# Mutating a minibinder against a YhcH/YjgK/YiaL family protein

## The starting design

The starting design was a 63-residue minibinder that laid its beta strands against a YhcH/YjgK/YiaL family protein. All structures and binding effects described here were computed, and none was measured.

Target sequence: MICDALEHLNRYRGLHRNLDTAIDYLTAYHVAHDLSDLPLGRTEVDGGNVFINVMEADLSPDSTRLEYHKKYADLQIDLTGGEGWGYTTLPGEEAGEFTGDIGFRTSPDAVSGTLGEGRFVLFFPGELHKPGVARPGCAHVRKAVIKIRMED

Starting binder sequence: MDRIEIERVEARGRTFYLASYSDASGIRVNALAEYDPDEVSDAEARALIREKLERNVEKARRR

This is the structural model for those sequences.
């Protein structure tokens, strides 16, 4: 997991070629446009290797339920609002079926943080995380999730 | 009907070309490329990124 300021994205080039593509796209786009201008829905940057989902989302109460992916990393940015997120290195307990590159586990322990304020969070494949956590004064966000294929 | 836009962007000493395609069916596809301006002219770079964009659109239509 990486959480940093958007202006620091280039620190993380060299980890994976598809992450480099995502970083370069966001860097160039942000010079030419406001990130808040990203259109709702799915936009392909490099086919199924790098694409962006922009959505409006109601945030959920905090819970012990975490998600994980096997193929894709998630680079997440709140365009409006500031959601809470959680992350754990503990193995957790499997909670339901894995399908569509998403699975769930429960864990009572999580490191927490926030989005907004020009911040991003990057969750790698296999990492247990919970985005979309409601905070006092923030129950709704508009967000971009950049999907970055790291596994076949 | 179809909308294509190509932009040259300077960022962190690097020269990028952003190309975007959209149509009435809701397909939105981009292409990104970096070219050395000392080796590739603006006109050549725009032709190359347009070809890359068109290949990406064709792939998206097959899915």
């Amino acid at each position: 997991m990486i959480c940093d300021a958007l202006e620091h994205l280039n620190r993380y080039r060299g980890l994976h070629r598809n992450l480099d593509t995502a970083i370069d796209y966001l860097t160039a786009y942000h010079v030419a446009h406001d990130l808040s201008d990203l259109p709702l829905g799915r936009t392909e940057v490099d086919g199924g290797n790098v694409f962006i989902n922009v959505m409006e989302a109601d945030l959920s109460p905090d819970s012990t339920r975490l998600e994980y992916h096997k193929k894709y990393a998630d680079l997440q940015i709140d365009l409006t609002g500031g959601e809470g997120w959680g992350y754990t290195t503990l193995p957790g307990e499997e909670a339901g079926e894995f399908t569509g590159d998403i699975g769930f586990r429960t864990s009572p322990d999580a490191v927490s943080g926030t989005l907004g304020e020009g911040r991003f969070v990057l969750f790698f494949p296999g990492e247990l995380h919970k985005p979309g956590v409601a905070r006092p004064g923030c129950a709704h966000v508009r967000k971009a999730v950049i999907k970055i294929r790291m596994e076949d | 009907m179809d909308r294509i836009e190509i932009e040259r962007v300077e960022a962190r000493g690097r020269t990028f070309y952003l190309a975007s395609y959209s149509d009435a069916s809701g397909i939105r596809v981009n292409a990104l490329a970096e070219y050395d301006p000392d080796e590739v002219s603006d006109a050549e770079a725009r032709a190359l990124i347009r070809e890359k964009l068109e290949r990406n659109v064709e792939k998206a239509r097959r899915r």

The binder's third strand paired with a target strand, with backbone hydrogen bonds from Arg28 and Asn30 to target Glu44. Nearby, the binder's terminal Arg63 formed a salt bridge with that same glutamate.

Binder Val9, Phe16, Leu18 and Leu32 covered a helical target surface comprising Asp24, Tyr25, Ala28 and Val31. Around this patch, binder Glu7 hydrogen-bonded to target His33, binder Arg12 rested against target Asn10, and binder Arg14 made a salt bridge with target Asp24.

Each candidate was made from the running best and compared with it. All mutations were in the binder.

## Leu32Met and Arg63Leu

With Leu32Met and Arg63Leu, predicted affinity fell sharply. Met32 kept the third strand's contacts with target Asp24 and Tyr25 and also reached Thr21, but uncharged Leu63 could not sustain the salt bridge to target Glu44. Binder Arg28 also lost its hold on target Thr43 and Glu44. The loss could not be assigned to either mutation alone, and the starting design remained the running best.

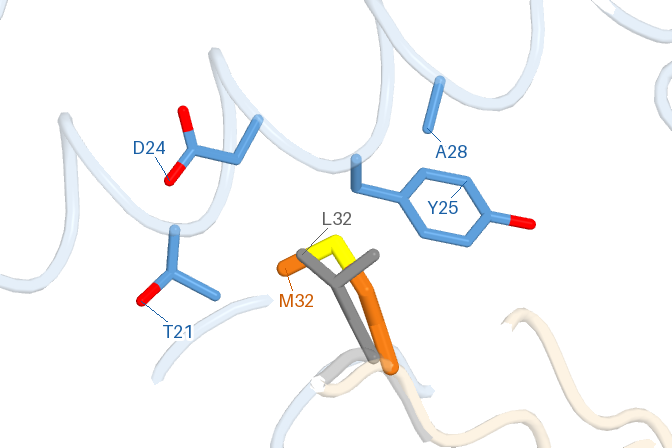
Leu32Met near target Thr21, Asp24, Tyr25 and Ala28, with the old side chain gray, the new one orange and target residues blue. Throughout, dashed lines are the polar contacts of just the one model drawn; the description keeps to bonds found in a majority of the models.

## Phe16His

Phe16His underperformed in silico and was dropped. On the second strand, phenylalanine had lain against target Asp24 and Ala28, whereas histidine made no lasting contact. Binder Leu32 also left target Tyr25, and binder Arg12 replaced Arg14 as the partner of target Asp24. The more polar ring probably suited the helix's nonpolar surface less well.

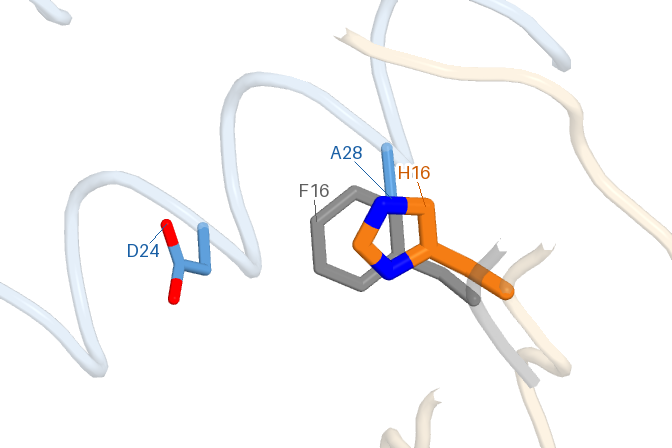
Phe16His beside target Asp24 and Ala28.

## Glu10Pro and Arg28Glu

Predicted affinity decreased steeply for Glu10Pro with Arg28Glu, and neither was kept. Arg28 had hydrogen-bonded to target Thr43 and the backbone of Leu40 and Arg42, but Glu28 retained only a contact with Pro39. Glutamate cannot donate side-chain hydrogen bonds as arginine does. Position 10 only grazed target Val31 before and after, although proline, lacking a backbone NH, may have disturbed the first strand.

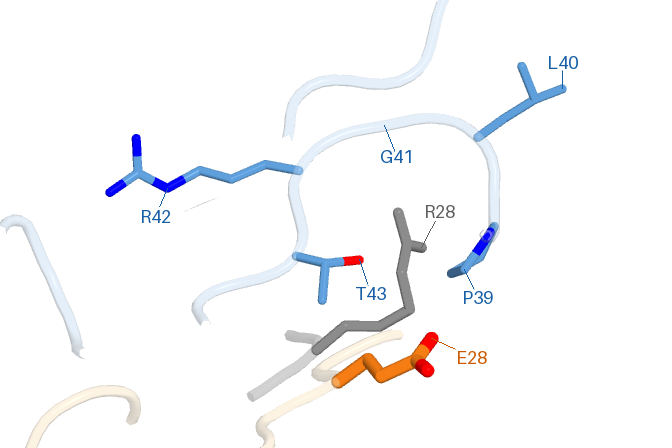
Arg28Glu beside target Pro39, Leu40, Gly41, Arg42 and Thr43.

## Arg63Ala

Arg63Ala lowered predicted affinity, so arginine stayed. The salt bridge to target Glu44 disappeared, and no other contact changed. This single mutation suggested that the charge pair contributed to binding, even from the very end of the chain.

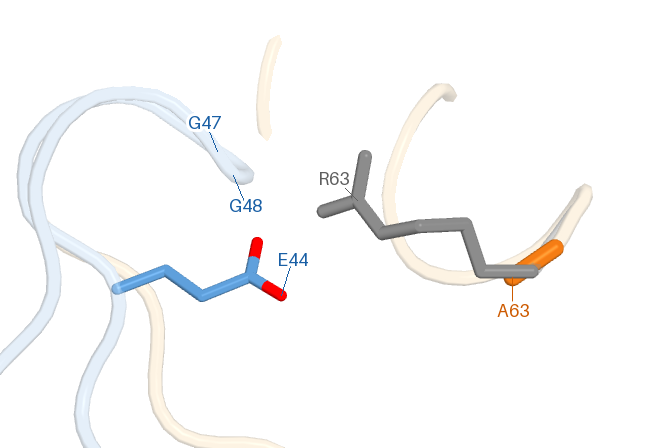
Arg63Ala near target Glu44, Gly47 and Gly48.

## Arg28Gln and Lys59Glu

Predicted affinity rose with Arg28Gln and Lys59Glu, and this candidate became the running best. Gln28 reproduced arginine's contacts with target Pro39, Leu40, Arg42, Thr43 and Glu44, showing that a neutral amide could serve here. Position 59, on the binder's helix, stayed off the target. The unchanged contacts neither explained the gain nor revealed which mutation supplied it.

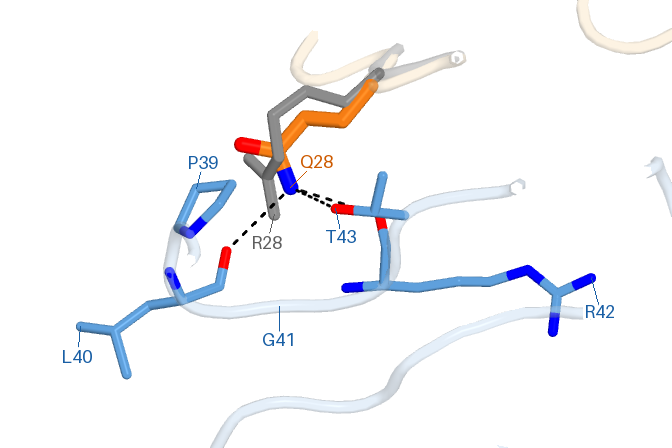
Arg28Gln alongside target Pro39, Leu40, Gly41, Arg42 and Thr43.

## Ala47Arg and Asn56Ala

The candidate carrying Ala47Arg and Asn56Ala outperformed the running best in silico, and both mutations were carried forward. Both lay in the binder's helix. Position 47 engaged the target in neither form, and Ala56 gave up asparagine's faint contact with target Val45. Alanine favors helices more than asparagine does, so a steadier fold was one possibility, but the contacts offered no explanation.

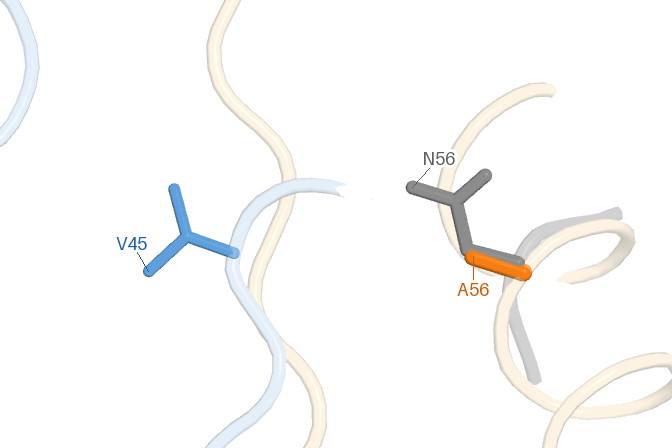
Asn56Ala near target Val45.

## Val9Ile and Arg63Asn

Combining Val9Ile with Arg63Asn brought a large decrease in predicted affinity, and both were discarded. On the first strand, Ile9 kept valine's contacts with target Ala28 and Val31 and added Ala32. Asn63 lost the salt bridge to target Glu44. That loss probably contributed, given the alanine result, while the effect of isoleucine remained unresolved.

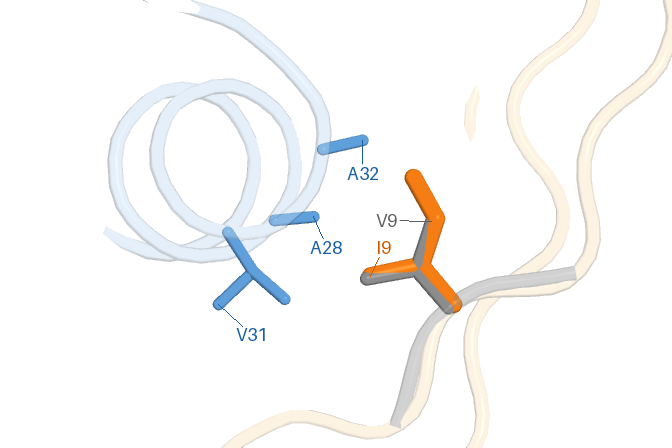
Val9Ile against target Ala28, Val31 and Ala32.

## Glu7Gln and Arg14Tyr

Glu7Gln with Arg14Tyr underperformed badly in silico and was set aside. Glu7 had hydrogen-bonded to target His33, and Arg14 had paired with target Asp24. The mutations removed a charge from each site, but the candidate could not be placed reliably on the target, so its contacts were unknown.

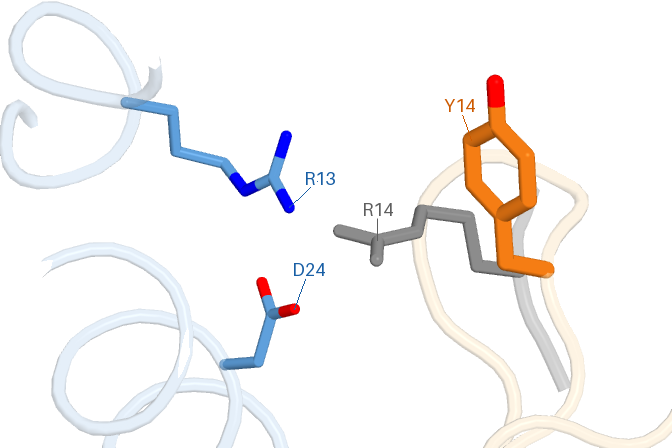
Arg14Tyr near target Arg13 and Asp24, with the candidate overlaid on the earlier design's pose.

## Ala31Val and Arg63His

Predicted affinity fell a long way with Ala31Val and Arg63His, leaving the running best in place. Position 31, on the third strand, only brushed target Val45 in either form. Histidine, shorter than arginine and usually neutral, did not maintain the bridge to target Glu44. Binder Gln28 also lost its hydrogen bond to target Thr43, though the pairing obscured which mutation was responsible.

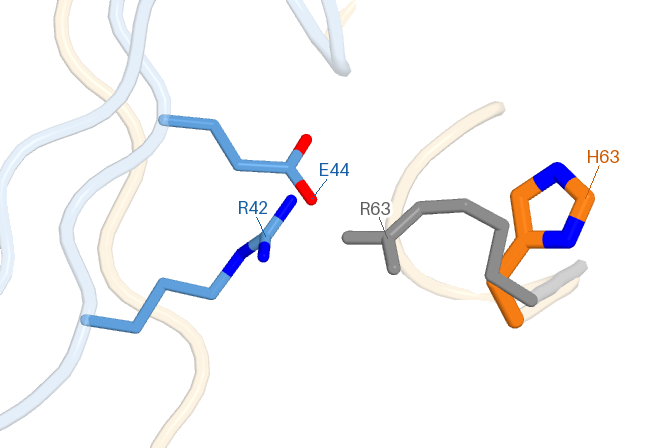
Arg63His near target Arg42 and Glu44.

## Asn30Ala

Asn30Ala increased predicted affinity and gave a new running best. Alanine gave up the hydrogen bond to target Tyr25, yet still sat against that residue and preserved the backbone pairing with target Glu44. Burying a polar group means stripping away its water, and asparagine's hydrogen bond may not have repaid that cost.

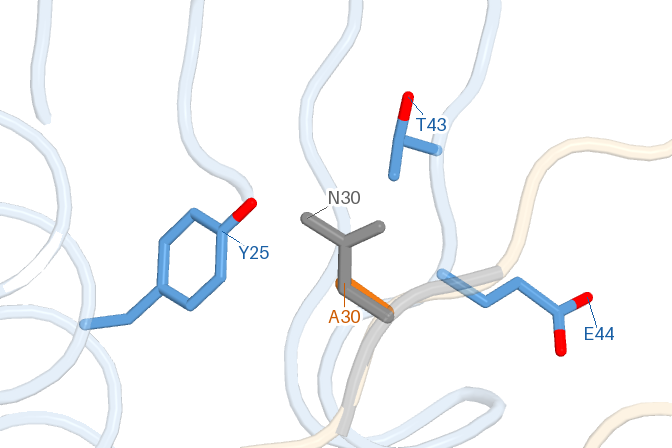
Asn30Ala among target Tyr25, Thr43 and Glu44.

## Gln28Leu and Leu32Gln

A large fall in predicted affinity followed Gln28Leu with Leu32Gln, and neither was retained. Leu28 still touched target Pro39 and Thr43 and kept the strand pairing, but could make no side-chain hydrogen bonds. Gln32 stayed against target Tyr25 and lost Asp24. A nonpolar group had entered a polar site and a polar group had entered the hydrophobic patch, and either could have been costly.

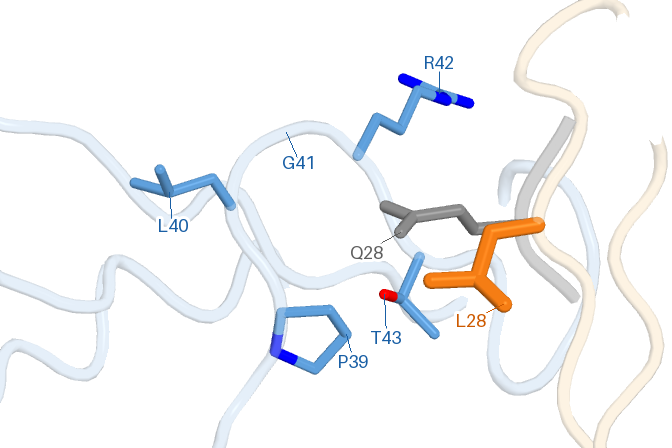
Gln28Leu next to target Pro39, Leu40, Gly41, Arg42 and Thr43.

## Glu7Pro and Phe16His

Glu7Pro together with Phe16His greatly underperformed in silico and was not adopted. Pro7 traded the hydrogen bond to target His33 for contact with Ala32. His16 again disengaged from the helix, with the same neighboring rearrangements as before. The fall exceeded that for Phe16His alone, hinting at an added cost from proline, although the running best had changed in between.

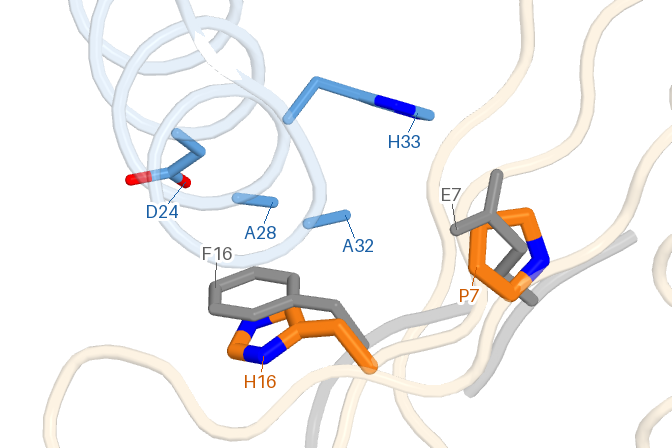
Glu7Pro and Phe16His with target Asp24, Ala28, Ala32 and His33.

## Arg14Tyr

On its own, Arg14Tyr decreased predicted affinity, and arginine was retained. Arg14 had bridged to target Asp24 despite lying near the like-charged target Arg13, while tyrosine found no stable partner. Binder Arg12 took over the bridge, but binder Phe16 lost contact with target Ala28. The substitute charge pair apparently did not make up for these losses.

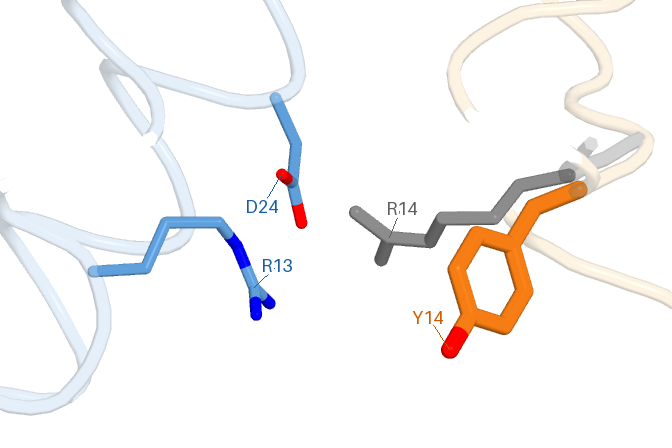
Arg14Tyr beside target Arg13 and Asp24.

## Gln28Asn and Ala30His

Predicted affinity held about level with Gln28Asn and Ala30His, so the running best stood. The shorter Asn28 lost the hydrogen bonds to target Leu40, Arg42 and Thr43. His30 hydrogen-bonded to target Tyr25 and touched Thr43, and both positions kept their backbone pairing with Glu44. Gains at one position may have offset losses at the other, or those bonds may have mattered little.

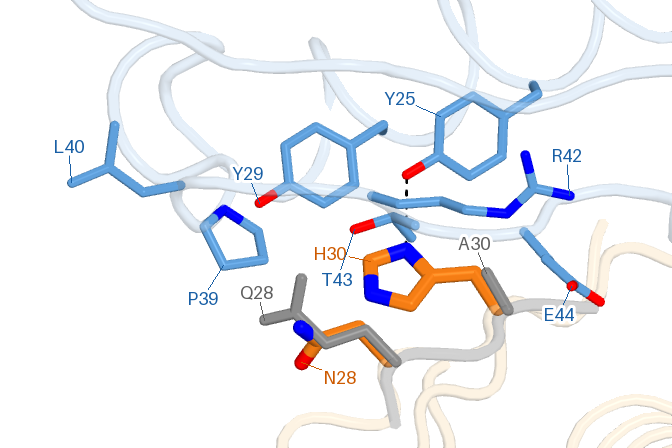
Gln28Asn and Ala30His with target Tyr25, Tyr29, Pro39, Leu40, Arg42, Thr43 and Glu44.

## Leu18Ile and Gln28Asp

Leu18Ile with Gln28Asp reduced predicted affinity and went no further. On the second strand, Leu18 by then lay against target Tyr25 and Tyr29, and isoleucine kept both while adding Ala28. Asp28 held target Thr43 and Glu44 but lost Pro39, Leu40 and Arg42. As with glutamate, an acid may have been a poor match for this loop's backbone, though neither was tested alone.

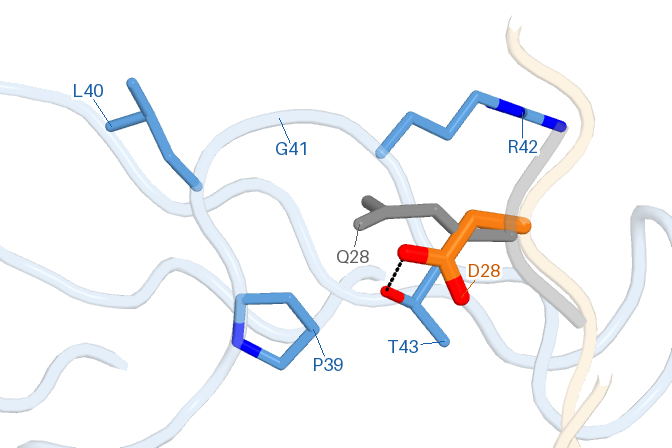
Gln28Asp by target Pro39, Leu40, Gly41, Arg42 and Thr43.

## Phe16Ile

Phe16Ile left predicted affinity essentially unchanged and was not carried forward. Isoleucine lost target Asp24 but kept Ala28, which binder Leu18 now touched too. Set beside the histidine result, this suggested that nonpolar character mattered more here than an aromatic ring.

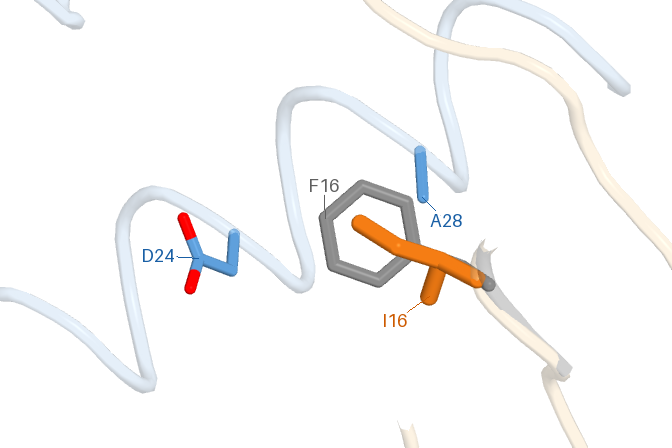
Phe16Ile near target Asp24 and Ala28.

## Ala11Gly and Leu32His

For Ala11Gly with Leu32His, predicted affinity fell, and the running best was kept. Gly11 lost a marginal contact with target Thr27. His32 retained target Asp24 and Tyr25 and added Thr21, while binder Val9 shifted from target Ala28 to Ala32. Glycine may have loosened the first strand, or histidine may have been too polar for the patch.

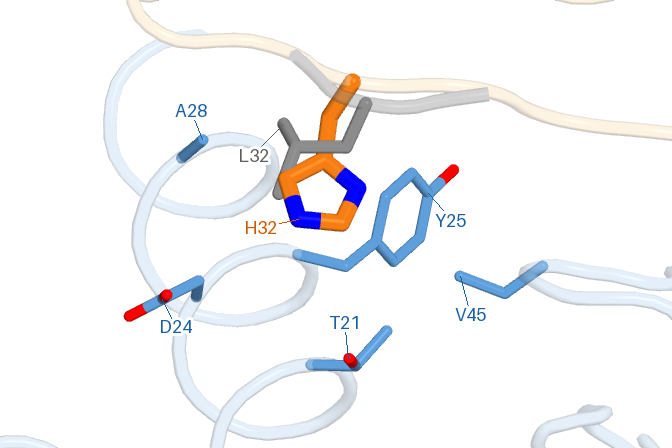
Leu32His among target Thr21, Asp24, Tyr25, Ala28 and Val45.

## The final design

The best design overall was the Asn30Ala candidate, which also carried Arg28Gln, Ala47Arg, Asn56Ala and Lys59Glu. It far outperformed the starting design in silico, and its interface was modelled with confidence.

Final binder sequence: MDRIEIERVEARGRTFYLASYSDASGIQVAALAEYDPDEVSDAEARRLIREKLERAVEEARRR

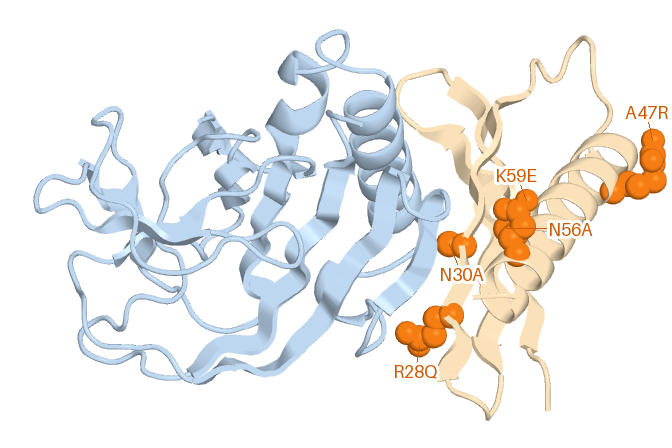
The final complex, with the target pale blue, the binder pale orange and side chains that differ from the start as orange spheres.

## What this target wants from a binder

The predictions favored a binder that paired its third strand with target Glu44 through the backbones of positions 28 and 30. At 28, glutamine or arginine could also hydrogen-bond to the target's Leu40–Thr43 stretch. Candidates with an acid or leucine there fell in predicted affinity, always alongside another mutation. At 30, alanine was preferred to asparagine against target Tyr25, though histidine was tolerated in combination with Asn28.

Over the target helix, the predictions favored nonpolar cover, with phenylalanine or isoleucine at binder position 16 rather than histidine. Val9, Leu18 and Leu32 completed that cover. Their replacements were tested only in pairs, and reaching extra target residues did not guarantee a better result.

At the edges, single mutations supported keeping binder Arg63 for target Glu44 and binder Arg14 for target Asp24. Evidence for binder Glu7 facing target His33 was less direct, as was the case against proline or glycine in the first strand. Beyond the interface, the predictions favored keeping Arg47, Ala56 and Glu59 in the binder's helix, although their individual contributions were never separated.